# Designing a minibinder against CheD

The target is the bacterial chemoreceptor glutamine deamidase CheD.

Target sequence: MEVSLKLLQTWVGKEKIKIEKVATGMAIIIWDPFARRCAATHFFSSDESRVEEKIRELLNALGVKDHDFEKLRVKLAGGADVAGLQIGKKFSAAVVNAIRKLKLPVGGYDIGGNVTRTVSFDPVTGRCVISYLIGGQREI

Starting minibinder: MEKLYKLFESRLKEAKDYVKENFSEEDQKFFLFFVVEFLASDDKEEKKAILKESVKDHPSFFKGLEKL

Backbone model:
Amino acid sequence: MEVSLKLLQTWVGKEKIKIEKVATGMAIIIWDPFARRCAATHFFSSDESRVEEKIRELLNALGVKDHDFEKLRVKLAGGADVAGLQIGKKFSAAVVNAIRKLKLPVGGYDIGGNVTRTVSFDPVTGRCVISYLIGGQREI
Amino acid sequence: MEKLYKLFESRLKEAKDYVKENFSEEDQKFFLFFVVEFLASDDKEEKKAILKESVKDHPSFFKGLEKL
């Protein structure tokens, strides 16, 4: 069973997830490899404090305490600057800064550029595949 | 919120013109991102969620737009 997330939706569980149309916004996946679960969202904000609140919401949904953060792996994608708007850099910077402040380990990322992405993630294996609108794939 | 939703649903061209004439270049860039996402959604509840989140992220911008 695969769950598709729309913009501003959040998911917590063991099911495979797909996040389509990730362009300027950010796909954020927090993976607990021991529980084989993830909390994921497709979100946008240029305000680091608001991003931190969203990330803490994900962490709370996973039921993970601060001392266990080092066991997690974060996957990040998005922040594209389609049409030269530069707003994608503000969104991705806010996420990166919040992740760094919370000291969450980053397990993979695919940020920026002028591309639209589809993100697929399997919480059982940790396999994260980025598919581009104009063909091609890569694992992060 | 309902007033802003109706503005973007029914009077988008007016909102675009007003933003172009009365708001900073930076605000115009965010507004373009918002318009793209709002129009790409074909679900009223998703459109409302996008608007609600955008207002939280840019409260002064949307408050200024309520004058229209």

Every structure and outcome described here is a computed prediction, and none rests on a binding measurement.

## The binder's third and fourth helices

Round 1. How does the starting design respond to E37D, S54D and H58F together?

Prediction: The variant ranks far lower and has no reliable placement on the target. In the starting design, binder Glu37 in helix 3 rests against target Leu7, while Ser54 in helix 4 and His58 in a loop only graze target Phe44 and Ser46, respectively. A shorter Asp37 may fall short of Leu7, and Asp54 would put a charge beside an aromatic ring, but their effects cannot be separated. The starting sequence remains the working design, the one each new variant is built from and compared with.

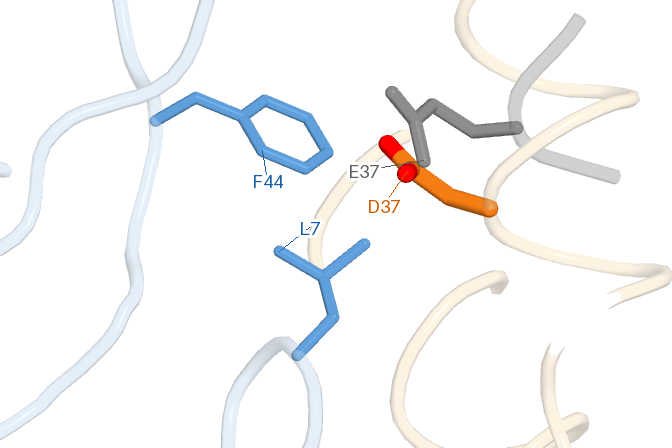
E37D is shown near target Leu7 and Phe44, with the old side chain in gray, the new one in orange and target residues in blue. Only one of the repeated predictions is pictured each time, with dashes for its possible hydrogen bonds; a bond that most other predictions lack is treated as absent in the text.

Round 2. What happens with F33V in helix 3, plus A49L and S54V in helix 4?

Prediction: This combination ranks far lower, with no dependable binding arrangement. Binder Phe33 had nestled against target Thr24, Phe44 and Phe91, whereas Ala49 and Ser54 only brushed target Leu8 and Phe44. Valine is much smaller than phenylalanine and could leave that largely hydrophobic pocket underfilled, though either of the other substitutions may contribute.

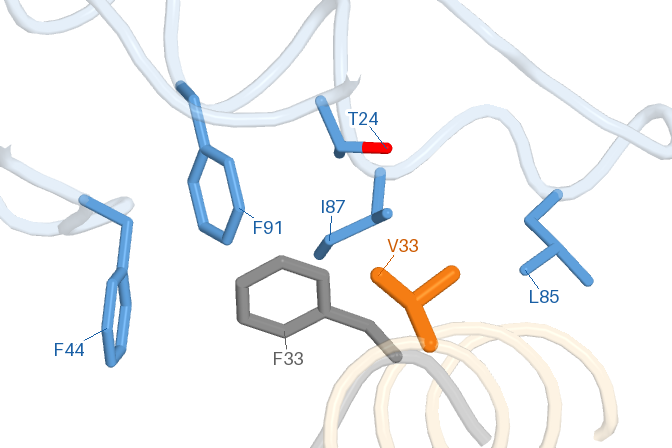
F33V is laid onto the working design's pose, among target Thr24, Phe44, Leu85, Ile87 and Phe91.

Round 3. Where does K56H, alone in helix 4, leave the design?

Prediction: It ranks lower. Binder Lys56 hardly reaches target Arg50, and the histidine settles against it more closely. At the same time, neighboring binder Asp57 loses its salt bridge to that arginine. The new contact appears to be a poor trade for the charge pair, so Lys56 stays.

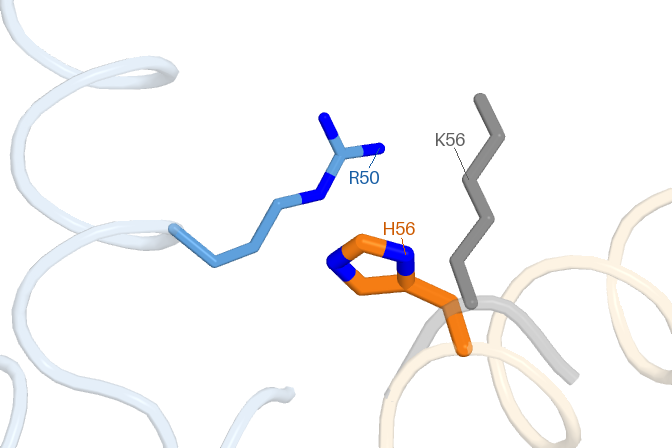
K56H is shown beside target Arg50.

Round 4. How do E26Q in helix 3 and I50S and K56P in helix 4 fare as a set?

Prediction: The set ranks far lower, and its position on CheD becomes uncertain. Binder Glu26 had formed a salt bridge with target Lys90, which neutral glutamine cannot do. Binder Ile50 had leaned on target Leu7, and serine offers little hydrophobic surface in its place. Proline at 56, where lysine made only glancing contact, may distort the helix. Any of these could account for the drop.

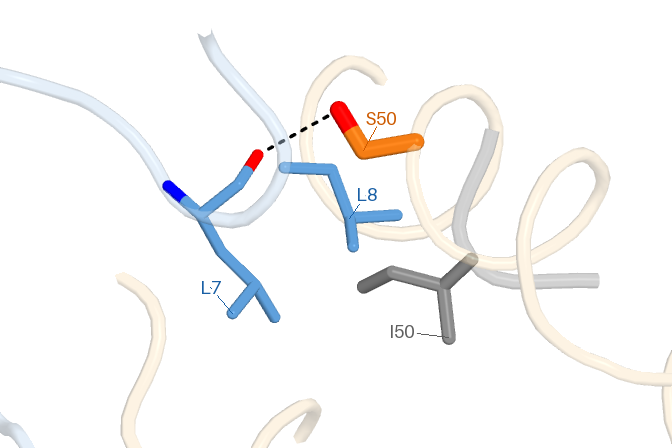
I50S is shown with target Leu7 and Leu8.

## Around target Phe44, Leu7 and Leu8

Round 5. What does F33M do by itself?

Prediction: The design ranks far lower on this one substitution, and no trustworthy complex emerges. Methionine is hydrophobic and fairly large, but it is flexible and lacks the flat ring that binder Phe33 sets against target Thr24, Phe44 and Phe91. The likely lesson is that this pocket calls for aromatic shape as well as hydrophobicity, which also fits the result with valine in round 2.

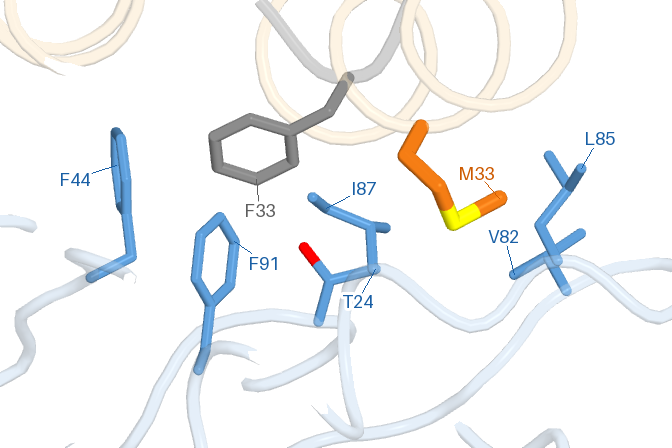
F33M is shown among target Thr24, Val82, Phe44, Leu85, Ile87 and Phe91.

Round 6. And what about F33Y at the same position?

Prediction: Tyrosine ranks lower, though the fall is smaller than with methionine. Binder Tyr33 keeps the contacts with target Thr24, Phe44 and Phe91 and also reaches Ile87. The ring seems to preserve the fit, while the added hydroxyl may be costly to bury in such nonpolar surroundings. An extra contact does not guarantee a better design, and Phe33 is retained.

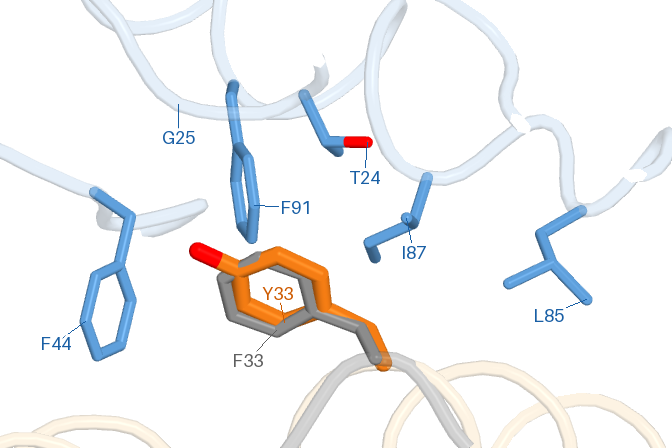
F33Y is shown with target Thr24, Gly25, Phe44, Leu85, Ile87 and Phe91.

Round 7. What follows from A49G, E53K and K56A, all in helix 4?

Prediction: The variant ranks far lower and cannot be positioned with confidence. Binder Glu53 had lain against target Leu8, Phe43 and Phe44 while forming a salt bridge with Arg50. Lysine reverses its charge and would be expected to repel that arginine. Ala49 and Lys56 had little contact to lose, although glycine can loosen a helix. The charge reversal is a plausible cause, but it is not tested alone.

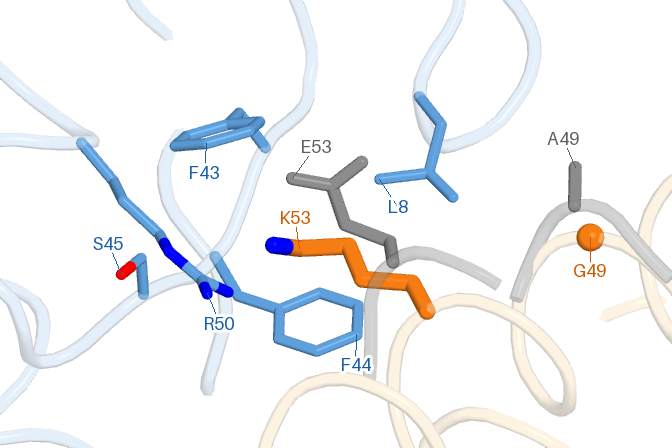
E53K and A49G are shown near target Leu8, Phe43, Phe44, Ser45 and Arg50.

Round 8. How does the single substitution E53V compare with the working design?

Prediction: It ranks far lower, again without a credible pose. Valine might seem suited to target Leu8, Phe43 and Phe44, but it is short, less favorable in a helix and unable to pair with target Arg50. Binder Glu53 probably does double duty, laying its carbon chain along the hydrophobic residues and presenting its carboxylate to the arginine. Neither valine nor lysine can do both.

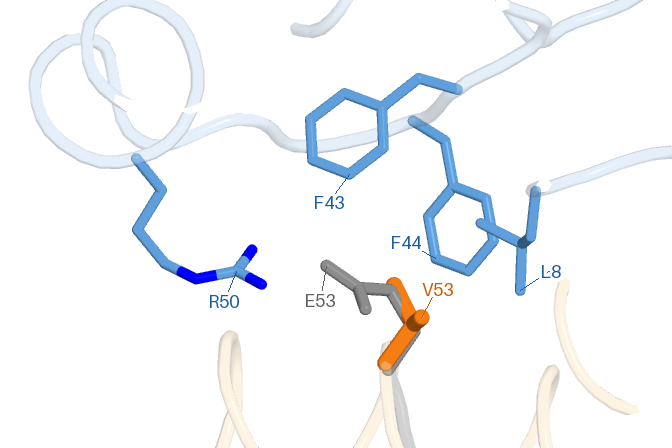
E53V is laid onto the working design's pose, beside target Leu8, Phe43, Phe44 and Arg50.

Round 9. What is the effect of E37M in helix 3?

Prediction: Methionine ranks lower than glutamate. Both binder side chains rest against target Leu7, so the contacts do not explain the difference. A more hydrophobic residue is not automatically preferred beside a leucine, and Glu37 stays.

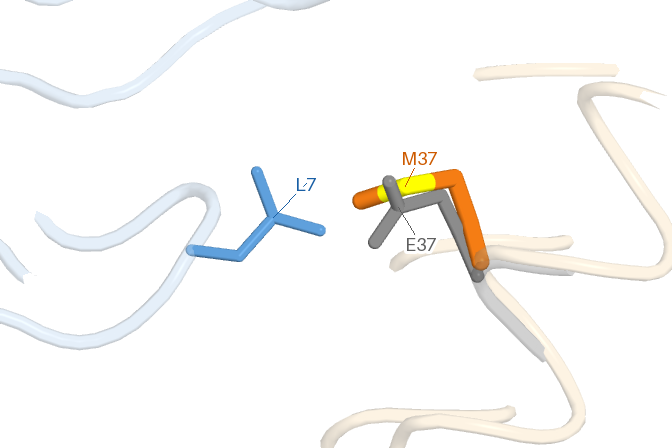
E37M is shown next to target Leu7.

## The target's Phe44–Ser46 loop and positions away from the interface

Round 10. How does the design take K29L in helix 3 with K56D and D57H in helix 4?

Prediction: Together they rank far lower, leaving the binding geometry unresolved. Binder Asp57 had hydrogen-bonded to target Ser45 and the backbone of Ser46, sat against Ser45 and Arg50, and made a salt bridge with Arg50. Histidine is bulkier and lacks the negative charge, so it is unlikely to reproduce this network, and an aspartate at 56 does not rescue the variant. Leucine also replaces binder Lys29, which lay against target Leu85, so the loss cannot be pinned on position 57 alone.

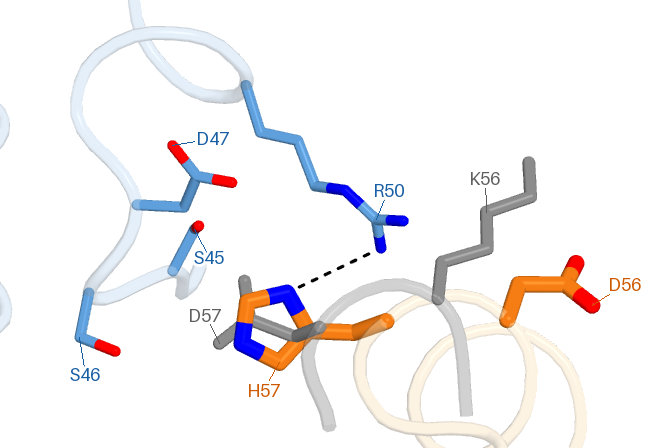
D57H and K56D are shown near target Ser45, Ser46, Asp47 and Arg50.

Round 11. What comes of S54T in helix 4?

Prediction: The result ranks lower. Binder Thr54 skims target Phe44 just as serine did, and binder Phe30 gains a contact with target Phe91, so the contacts offer no clear reason. A branched side chain may sit less comfortably in this helix. The aspartate and valine tried here earlier also belonged to lower-ranking variants, though with other substitutions alongside.

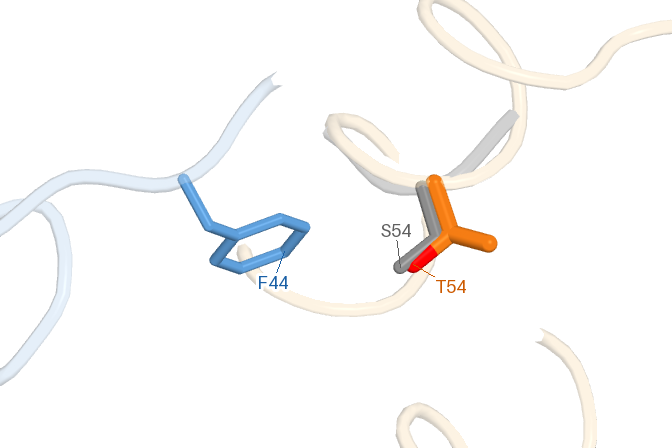
S54T is shown beside target Phe44.

Round 12. What do F8L, A40L and G64T, in helices 1, 3 and 5, do to the ranking?

Prediction: The trio ranks lower. None of these binder positions has a lasting contact with the target before or after, so direct contacts cannot account for it. The substitutions may alter how the binder's own helices fit together. The working design is still the starting sequence.

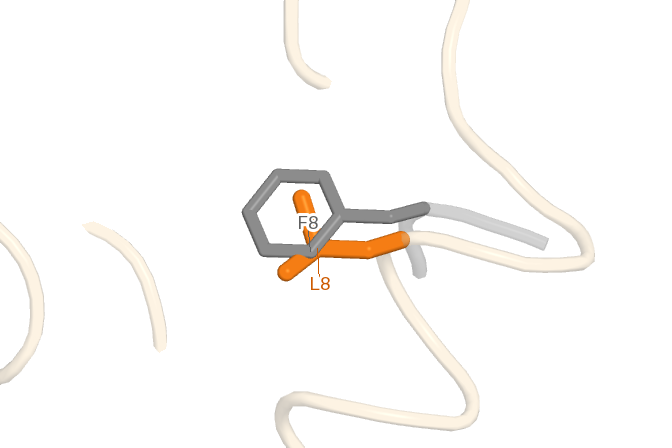
F8L is shown on the binder, with no target residue close enough to be drawn.

## Around target Leu85 and Lys6–Leu8

Round 13. How does L32F in helix 3 fare?

Prediction: It ranks about the same. Binder Leu32 lies against target Leu85, and phenylalanine does likewise without finding a new partner. This spot seems to accept either hydrophobic shape, unlike position 33 next door. The working design keeps Leu32.

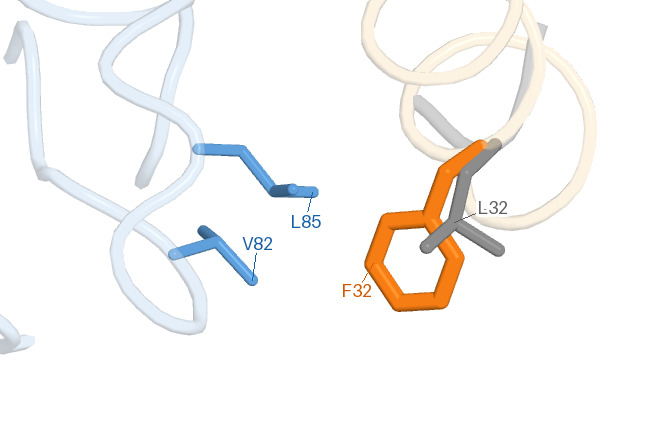
L32F is shown with target Val82 and Leu85.

Round 14. What happens when K29Q is made in helix 3?

Prediction: The variant ranks far higher and becomes the working design. Binder Gln29 keeps the lysine's contact with target Leu85 and adds a hydrogen bond to the backbone of target Gln86. Binder Phe30 also comes to rest against target Phe44 and Phe91. The neutral amide appears well suited to the exposed backbone here, offering a bond that the leucine side chain of round 10 could not make. Since Phe30 also met Phe91 in the lower-ranking round 11, that contact alone is unlikely to explain the gain.

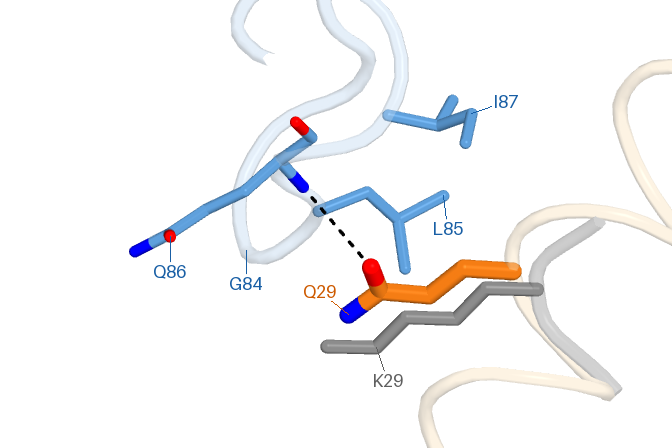
K29Q is shown with target Gly84, Leu85, Gln86 and Ile87.

Round 15. With Gln29 in place, what do K16M in helix 2 and E46H and A49K in helix 4 bring?

Prediction: This version ranks higher, and all three substitutions are carried forward. Binder Glu46 had only grazed target Lys6 and Leu7, whereas His46 lies against Lys6 and hydrogen-bonds to the backbone of Leu7. Binder Ala49 had scarcely met target Leu8, whereas Lys49 runs along it and hydrogen-bonds to its backbone. Binder Ile50 now reaches target Leu8 as well. Position 16 has no persistent target contact as either lysine or methionine. The new backbone bonds plausibly secure this edge of the interface, but no one substitution can be given the credit.

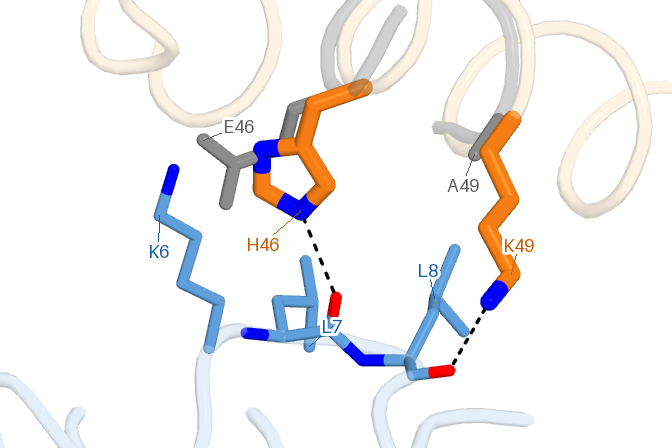
E46H and A49K are shown along target Lys6, Leu7 and Leu8.

Round 16. How do L32K and V36M in helix 3, with S60K in helix 5, compare?

Prediction: The ranking is essentially unchanged. Binder Lys32 retains the contact with target Leu85 and adds a hydrogen bond to the backbone of target Ala83. Binder Met36 reaches Ala83 and Leu85, where valine had no regular partner, and position 60 stays out of contact. The added interactions may be offset by the cost of holding flexible side chains still. These substitutions are not kept.

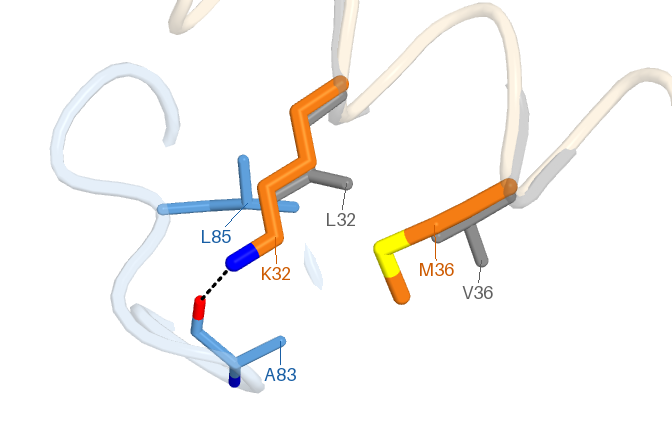
L32K and V36M are shown near target Ala83 and Leu85.

## What CheD wants from a binder

The best design comes from round 15 and carries K16M, K29Q, E46H and A49K. It ranks far higher than the start, and its interface is predicted with confidence.

Final sequence: MEKLYKLFESRLKEAMDYVKENFSEEDQQFFLFFVVEFLASDDKEHKKKILKESVKDHPSFFKGLEKL

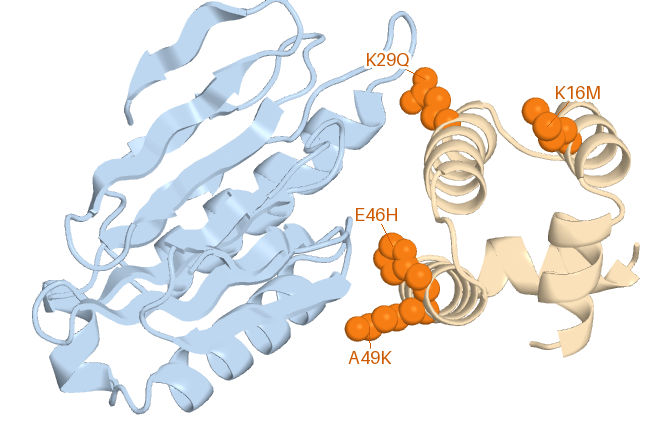
The whole final complex is shown with the target in pale blue, the binder in pale orange and the side chains that differ from the start as orange spheres.

The predictions favor an aromatic center, with binder Phe33 against target Thr24, Phe44 and Phe91, and binder Phe30 joining it on the target's phenylalanines. Beside this, they favor acidic side chains facing target Arg50: binder Glu53, which also covers target Leu8, Phe43 and Phe44, and binder Asp57, which also hydrogen-bonds to target Ser45 and the Ser46 backbone.

At the edges, they favor polar side chains long enough to lie along the target and bond to its backbone. Binder Gln29 gives the clearest single gain, and in the final model it bonds to the backbone of target Gly84 and Gln86. Binder His46 and Lys49, supported only as part of a group, play a similar role at target Leu7 and Leu8. Binder Glu37 and Ile50 rest against that same stretch, and binder Asp42 forms a salt bridge with target Lys6. Binder position 32 is more forgiving, as leucine, phenylalanine and lysine all maintain contact with target Leu85.

The predictions argue against replacing the ring at binder position 33 or adding a hydroxyl to it, giving up the acid at 53, or disturbing the pairing of binder Asp57 with target Arg50. They also disfavor methionine at 37, threonine at 54 and histidine at 56, and they give no reason to assume that added contacts always help or that positions away from the interface are free to change.